Q: The target is an SRPBCC domain-containing protein.

Target sequence: MKEKFVIQVLLKTSAKVLESKISTPAGLGEWFCEDVNEREGHYFFKWDNHEEKAALLAHKPFQFIRFKWSEDEENNLDTFFEIATEKDALTSNITLVITDFSYPEDKDNSVMMWEQQIVKLRRLIGS

Starting binder sequence: GPNYKLTDALLAKIVKESTEFVLAKAAAHPGNYLKGEDILLVKDENGNEVPAKLDYEAEKDEDGEPEILFLMIVKVERN

The two are predicted to dock like this:
């Protein structure tokens, strides 16, 4: 059974800069993976010679974008992954909120991948 | 330990306490730049301690006030 995990990242950036990087195939291809193609609500995320397909479940600009991995849908798993943004009332920074699911035995690797992706995003936006 | 859910309310509490923790560490730090890692225990609505893994960078701004440059907080839901 996959378990939910959440990563919250406080970044010194604007909502506009973050939105451009998280809500478009071109933007995601700059940090989340190596290349992204989108066709009729299906996203194709590429790493080296590996490709993963996901369906876009929902997108509310400046709030969140949520996906479903096709493999999880095929296995009837109640999962998603989501990238959300919130203005932090305490610091006036933007909080990036990532929600994802992983099997317990894979969780450390899944978190490490997100951490590496967040490092790339931070470099990309100058944060 | 006991089960807990990562509700919106708990996540907001974790960000608040983590931010306060890092700002306090930076204010007490003798240098102008602090990079650190810590585990913070935050109580949920039932009193259960939820571990939050923190990775952070902070500095003092032009006025000498602590400022968070980067804060990453990792939480795993326990079933």
């Amino acid at each position: 059974m996959k378990e939910k995990f959440v990563i919250q990242v406080l970044l010194k950036t604007s909502a506009k800069v973050l939105e451009s990087k998280i809500s478009t195939p071109a933007g995601l291809g700059e940090w989340f993976c190596e290349d992204v193609n989108e066709r009729e609500g299906h996203y194709f995320f590429k790493w080296d010679n590996h490709e993963e397909k996901a369906a876009l479940l929902a997108h509310k600009p400046f709030q969140f974008i949520r996906f479903k991995w096709s493999e999880d849908e095929e296995n009837n798993l109640d999962t998603f992954f989501e990238i959300a943004t919130e203005k932090d009332a305490l610091t006036s920074n933007i909080t990036l909120v990532i929600t994802d699911f992983s099997y317990p035995e894979d969780k450390d690797n899944s978190v490490m991948m997100w951490e590496q992706q967040i490092v790339k995003l931070r470099r990309l936006i100058g944060s | 330990g006991p089960n807990y859910k990562l509700t919106d309310a708990l996540l907001a509490k974790i960000v608040k306490e983590s931010t306060e923790f890092v700002l306090a560490k930076a204010a007490a730090h003798p240098g102008n730049y602090l990079k650190g890692e810590d585990i913070l225990l935050v109580k949920d609505e039932n009193g259960n301690e939820v571990p939050a893994k923190l990775d952070y960078e902070a500095e003092k701004d032009e006025d000498g006030e602590p400022e968070i440059l980067f804060l990453m907080i990792v939480k795993v839901e326990r079933n």

A: All structures and binding effects discussed here are computed predictions, not measurements.

Q: What happens when the binder takes L6M and F70I together?

A: Predicted binding is much weaker. In a binder loop, residue 6 rests against target V6 as either leucine or methionine. On the binder's third strand, F70 contacts target V9, L11, I118 and R122, and the smaller isoleucine loses I118. That may be the cost, though this step does not separate the mutations.

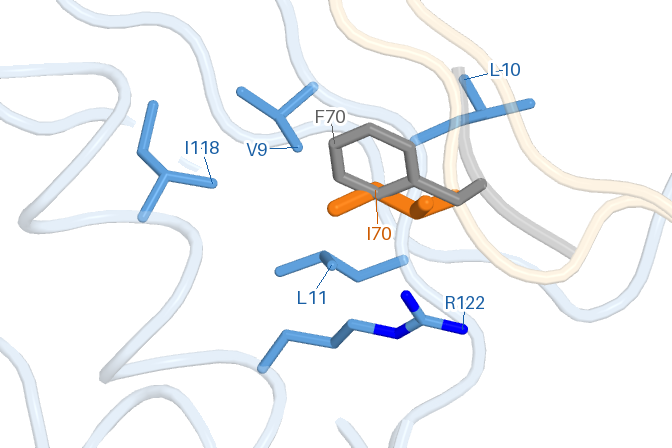
Binder F70I, with the old side chain in gray, the new one in orange, and target V9, L10, L11, I118 and R122 in blue. Dashes in these pictures mark polar contacts in a single prediction; the text follows the consensus of the predictions, so the two can differ.

Q: What about L69T, on the same strand?

A: It ranks lower. Binder L69 only grazes target L10, K12 and S127, and threonine just brushes target R122. Such faint contacts do not explain the drop.

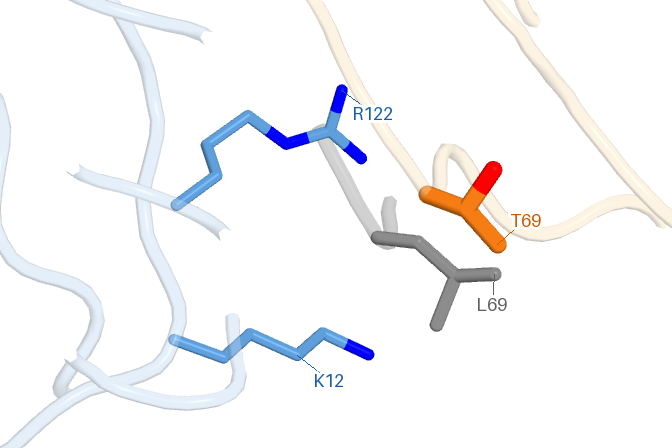
Binder L69T with target K12 and R122.

Q: How does M72H fare, further along that strand?

A: The variant is predicted to bind far worse. Binder M72 lies against target I7, E115 and I118, while the histidine variant cannot be placed reliably. A flexible, nonpolar chain probably suits those isoleucines better than a rigid, polar ring.

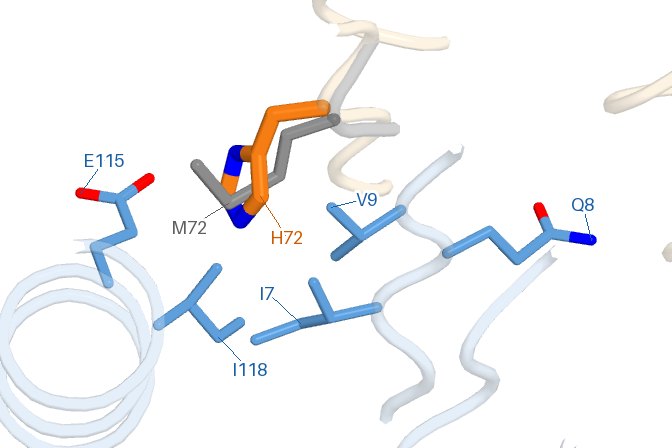
Binder M72H with target I7, Q8, V9, E115 and I118.

Q: And L11R, in the binder's first helix?

A: It ranks much lower. Binder L11 packs against target V6 and Q8, with a backbone hydrogen bond to Q8. Arginine still touches and hydrogen-bonds to Q8 and adds a salt bridge to target E86, but it leaves V6. The charge pair apparently cannot replace that hydrophobic contact.

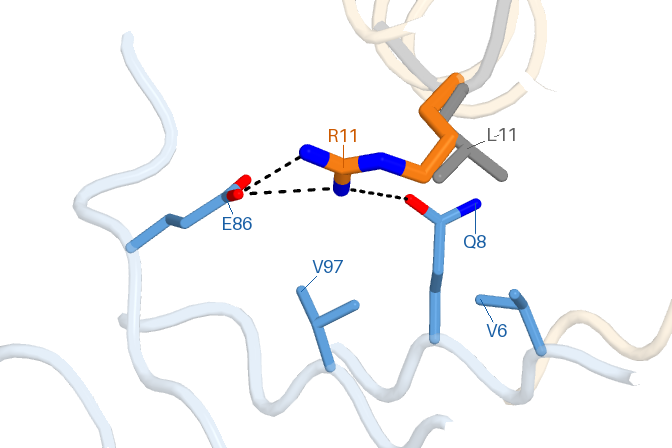
Binder L11R with target V6, Q8, E86 and V97.

Q: What comes of combining E57D and I73R?

A: Predicted binding becomes far weaker. E57, on the binder's second strand, forms a salt bridge with target R122. I73, on the third, pairs its backbone with target Q8 and leans on that residue. The variant has no dependable modelled position, so neither the shorter acid nor the added positive charge can be singled out.

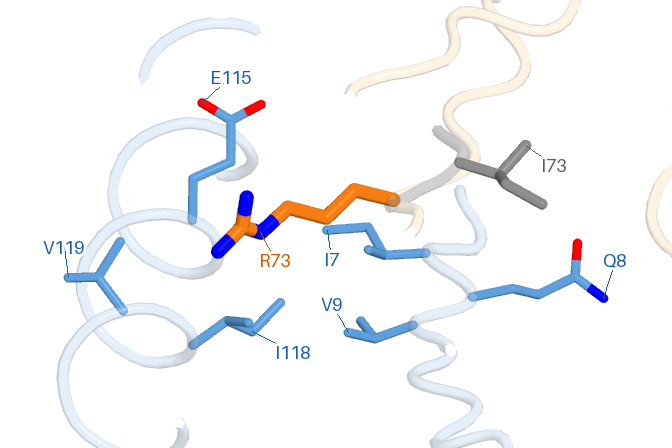
Binder I73R, overlaid on the earlier design's pose, with target I7, Q8, V9, E115, I118 and V119.

Q: What does I73F do by itself?

A: This too ranks much lower. Isoleucine meets target Q8 through both backbone and side chain, but with phenylalanine the binder's placement is uncertain. The ring may be hard to accommodate beside the paired strands.

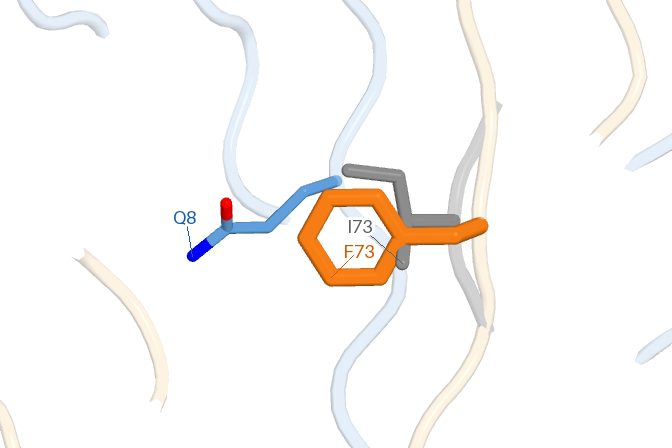
Binder I73F beside target Q8.

Q: And I73L?

A: It is predicted to bind much worse. Leucine keeps both the backbone hydrogen bond and the packing with target Q8, so the contacts leave this result unexplained.

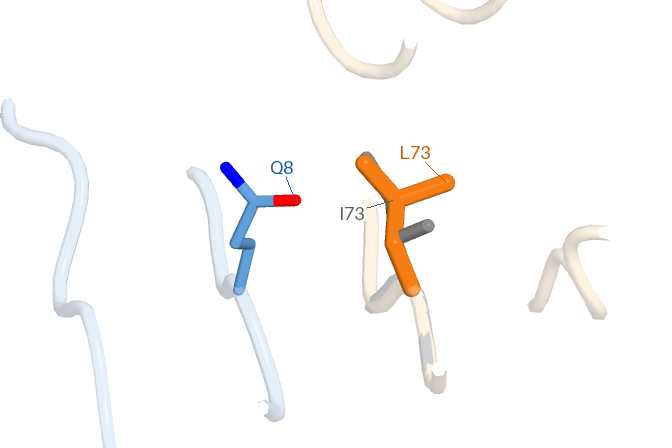
Binder I73L beside target Q8.

Q: How does F70I do without L6M?

A: It ranks far lower, so F70I alone is enough for a large loss. No reliable pose emerges for this variant. The aromatic ring plausibly spans target V9, L11, I118 and R122 in a way that isoleucine cannot.

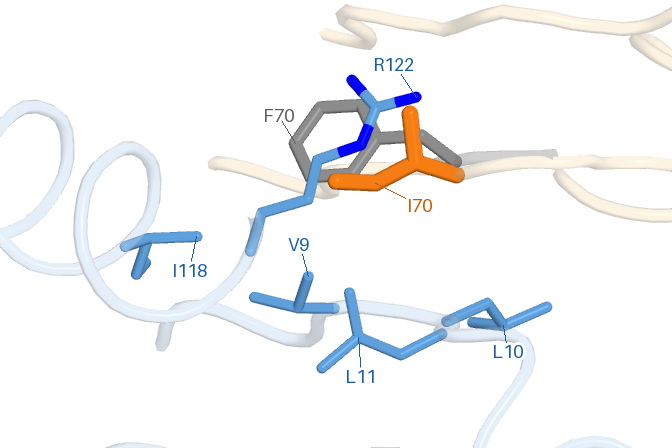
Binder F70I, overlaid on the earlier design's pose, with target V9, L10, L11, I118 and R122.

Q: The next step pairs D55N with I73E. What is the result?

A: Predicted binding is stronger, and this variant replaces the start as the working design. D55, on the binder's second strand, sits near the like charge of target E115, whereas neutral asparagine only skims it, which may relieve repulsion. Binder E73 keeps the backbone bond to target Q8 but gives up isoleucine's packing. Binder L11 also loses its hydrogen bond to Q8, V15 its packing there, and L71 its packing against target L10. Neither mutation appears alone, so the gain belongs to the pair.

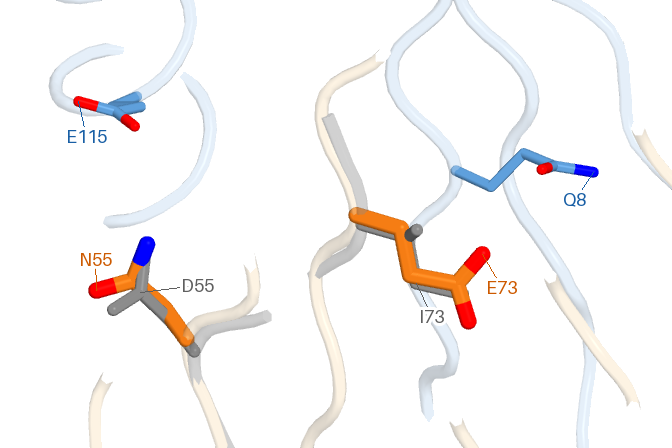
Binder I73E and D55N with target Q8 and E115.

Q: On that background, what does E77S do?

A: The design ranks much lower. E77, in the loop after the binder's third strand, makes a backbone hydrogen bond with target K4 and lies against it. Serine holds no lasting contact, and the salt bridge from binder K53 to target E115 goes too, as does the packing of binder E67 and K75 against target K12 and V6. E77 may anchor this end of the strand.

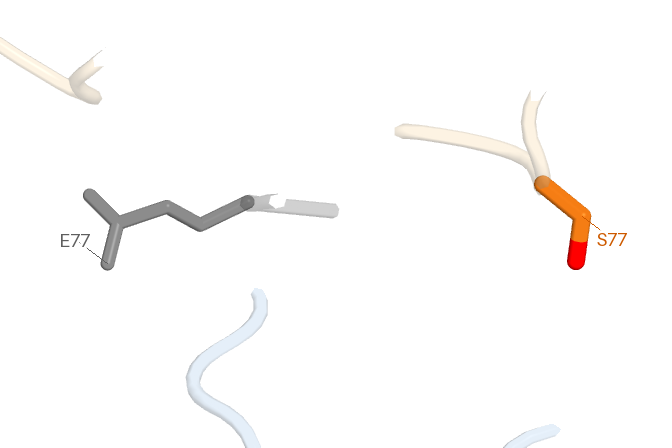
Binder E77S, with the old binder overlaid on the new pose and no target residue near enough to draw.

Q: What about E57W?

A: Predicted binding is far weaker. Tryptophan cannot form the salt bridge that binder E57 makes with target R122, and the variant's pose is uncertain. Lost charge, added bulk or both could be responsible.

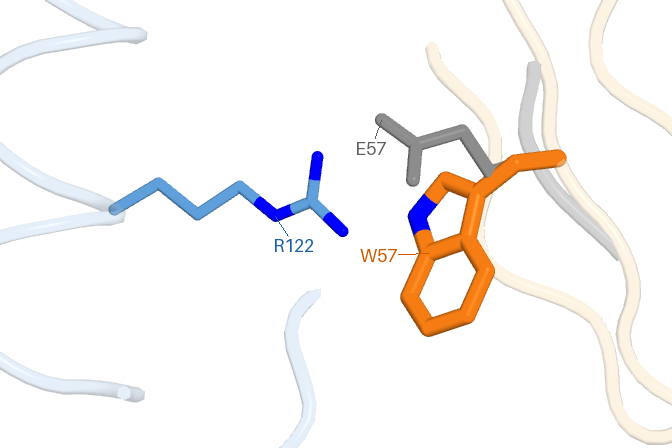
Binder E57W, overlaid on the earlier design's pose, with target R122.

Q: How do L11S and M72S fare together?

A: The variant is predicted to bind much worse. Binder L11 covers target V6, while M72 sits against target I7, V9, E115 and I118. The serines hardly reach the target, with S11 grazing Q8 and S72 grazing Q8 and V9. Binder F70 also loses target L11. Stripping away nonpolar surface is the likely cause, though each mutation's share is unknown.

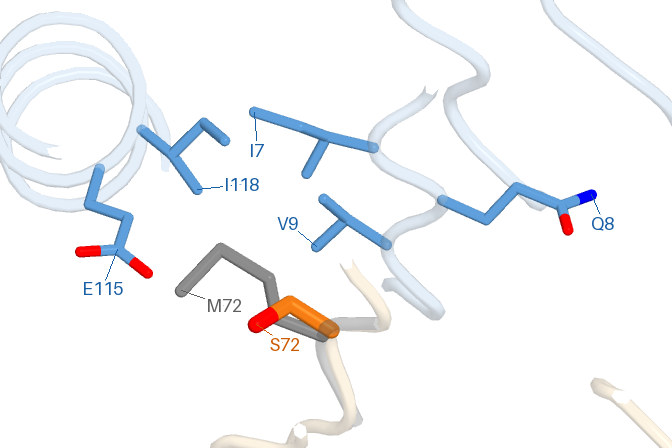
Binder M72S with target I7, Q8, V9, E115 and I118.

Q: What happens with V15R, in the first helix?

A: It ranks higher and joins D55N and I73E in the working design. Valine scarcely touches target Q8, whereas arginine reaches target E86 and forms a salt bridge. Elsewhere, binder E67 stops packing against target K12. The longer side chain may help by reaching target surface that valine cannot.

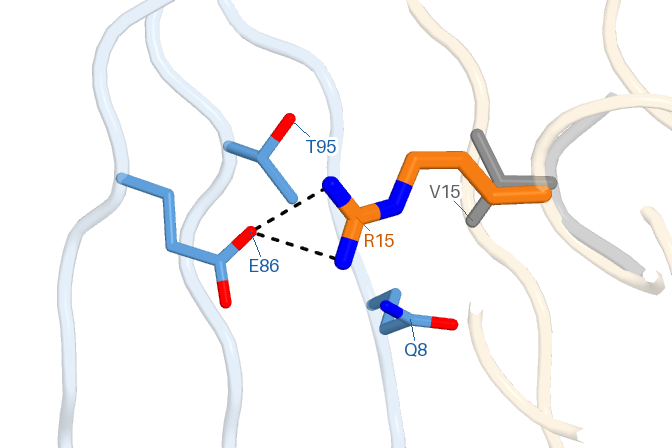
Binder V15R with target Q8, E86 and T95.

Q: And K75Y, on the third strand?

A: Predicted binding is much weaker. Binder K75 pairs its backbone with target V6, packs against it and hydrogen-bonds to target Q8. Tyrosine keeps all of this and adds packing against Q8, while binder L11, R15 and E73 gain hydrogen bonds to Q8. The contacts do not account for the loss, and a busier interface need not rank higher.

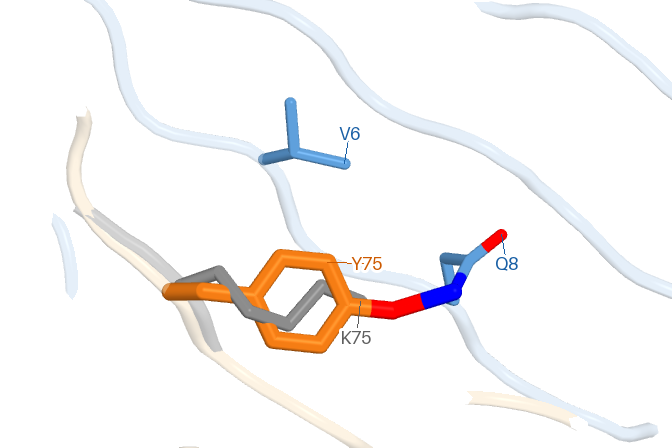
Binder K75Y with target V6 and Q8.

Q: What does K75A do at the same position?

A: It is predicted to bind better, so the working design takes it on. Alanine keeps only the backbone bond to target V6. Meanwhile, binder L11 regains its packing and backbone hydrogen bond with target Q8, and binder E73 adds a hydrogen bond to Q8. Tyrosine brings similar bonds, so they alone cannot explain the gain. Perhaps a small side chain lets its neighbours settle around Q8 with less crowding.

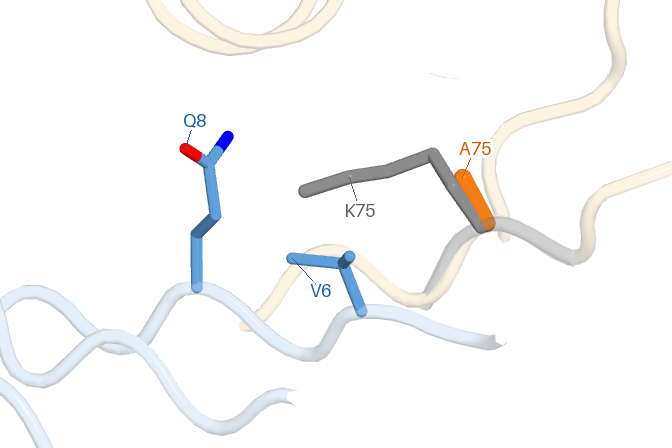
Binder K75A with target V6 and Q8.

Q: With A75 in place, how does R15L compare?

A: It ranks about the same, and R15 stays. In the working design, that arginine now rests against target Q8 without its salt bridge. Leucine lies against target T95 instead, and binder M72 loses touch with target V9. Positive charge therefore seems unnecessary at position 15 in this background.

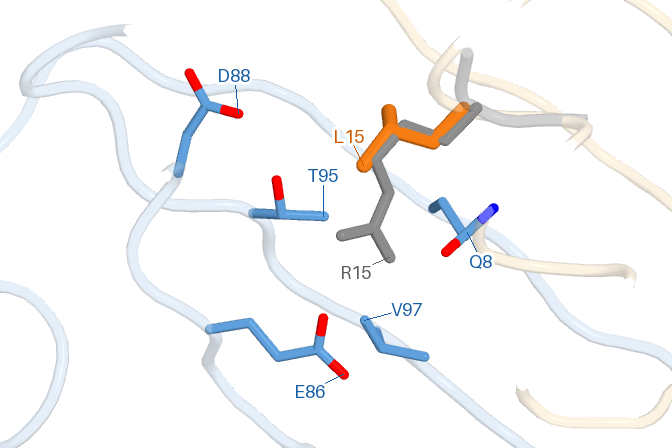
Binder R15L with target Q8, E86, D88, T95 and V97.

Q: What about E73Q?

A: Predicted binding is essentially unchanged, so E73 is kept. Glutamine makes the same backbone pairing and additional hydrogen bond with target Q8, which suggests that this contact does not depend on a negative charge.

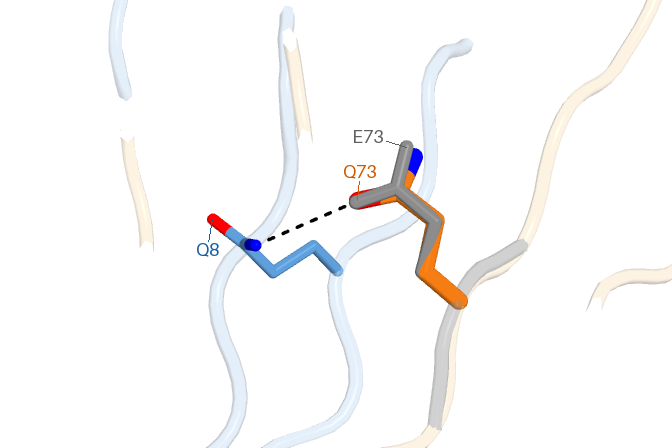
Binder E73Q beside target Q8.

Q: What follows from L11S together with E67Y?

A: The pair ranks lower. Binder S11 retains the backbone hydrogen bond to target Q8 but loses leucine's packing against target V6 and Q8. On the binder's third strand, E67 forms a salt bridge with target K12, whereas tyrosine finds no stable partner. Either loss could contribute.

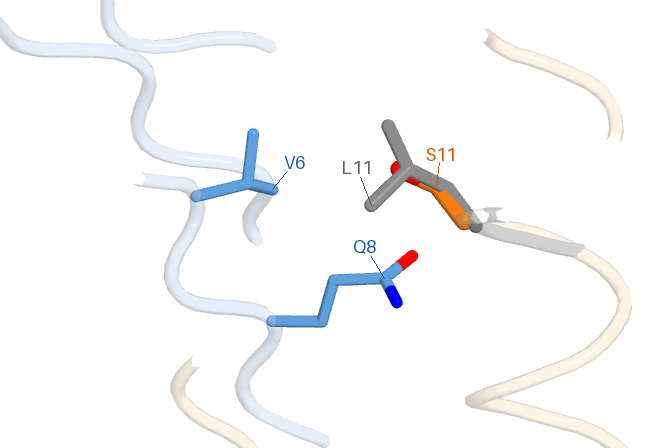
Binder L11S with target V6 and Q8.

Q: And R15K?

A: It ranks level with the working design, which keeps R15. Lysine trades arginine's packing against target Q8 for salt bridges with target E86 and D88. Since leucine does equally well, those charge pairs seem to offer little net benefit.

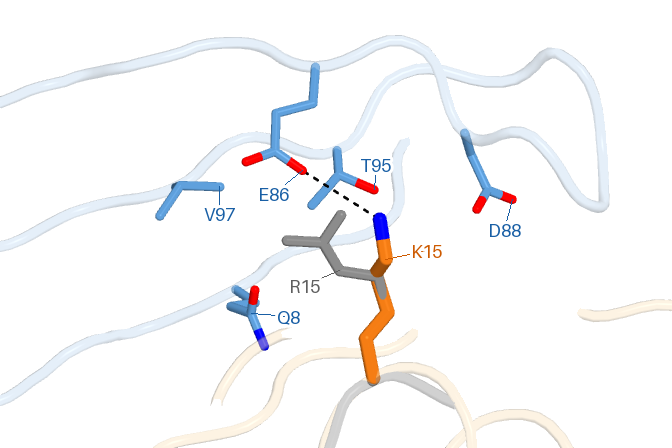
Binder R15K with target Q8, E86, D88, T95 and V97.

Q: Which design ranks highest overall?

A: The one carrying V15R, D55N, I73E and K75A. It is predicted to bind far better than the start, and its interface is modelled with confidence.

Its sequence is: GPNYKLTDALLAKIRKESTEFVLAKAAAHPGNYLKGEDILLVKDENGNEVPAKLNYEAEKDEDGEPEILFLMEVAVERN

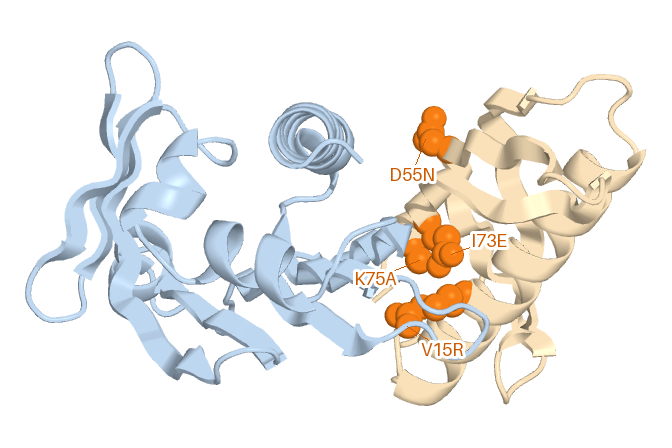
The whole final complex, with the target in pale blue, the binder in pale orange and the side chains that differ from the start as orange spheres.

Q: What does this target want from a binder?

A: The predictions favor a strand that pairs with the target's own, joining the backbones of binder residues 71, 73, 75 and 77 to target L10, Q8, V6 and K4. They also favor substantial nonpolar side chains alongside it: binder F70 against target V9, L11, I118 and R122, binder M72 against target I7 and V9, and binder L11 against target V6.

Near target Q8, the preferred binder has a small alanine at 75 and, in combination with N55, glutamate or glutamine at 73. Binder position 15 accepts arginine, lysine or leucine, all longer than valine. Near target E115, the best design has a neutral residue at 55 and a lysine at 53, and it keeps glutamates at 57, 67 and 77, facing target R122, K12 and K4.

The predictions argue against shrinking binder F70, putting polar residues at 11, 69 or 72, or shortening E77 to serine. They also disfavor leucine or phenylalanine at 73, and bulky aromatic rings at 57 or 75.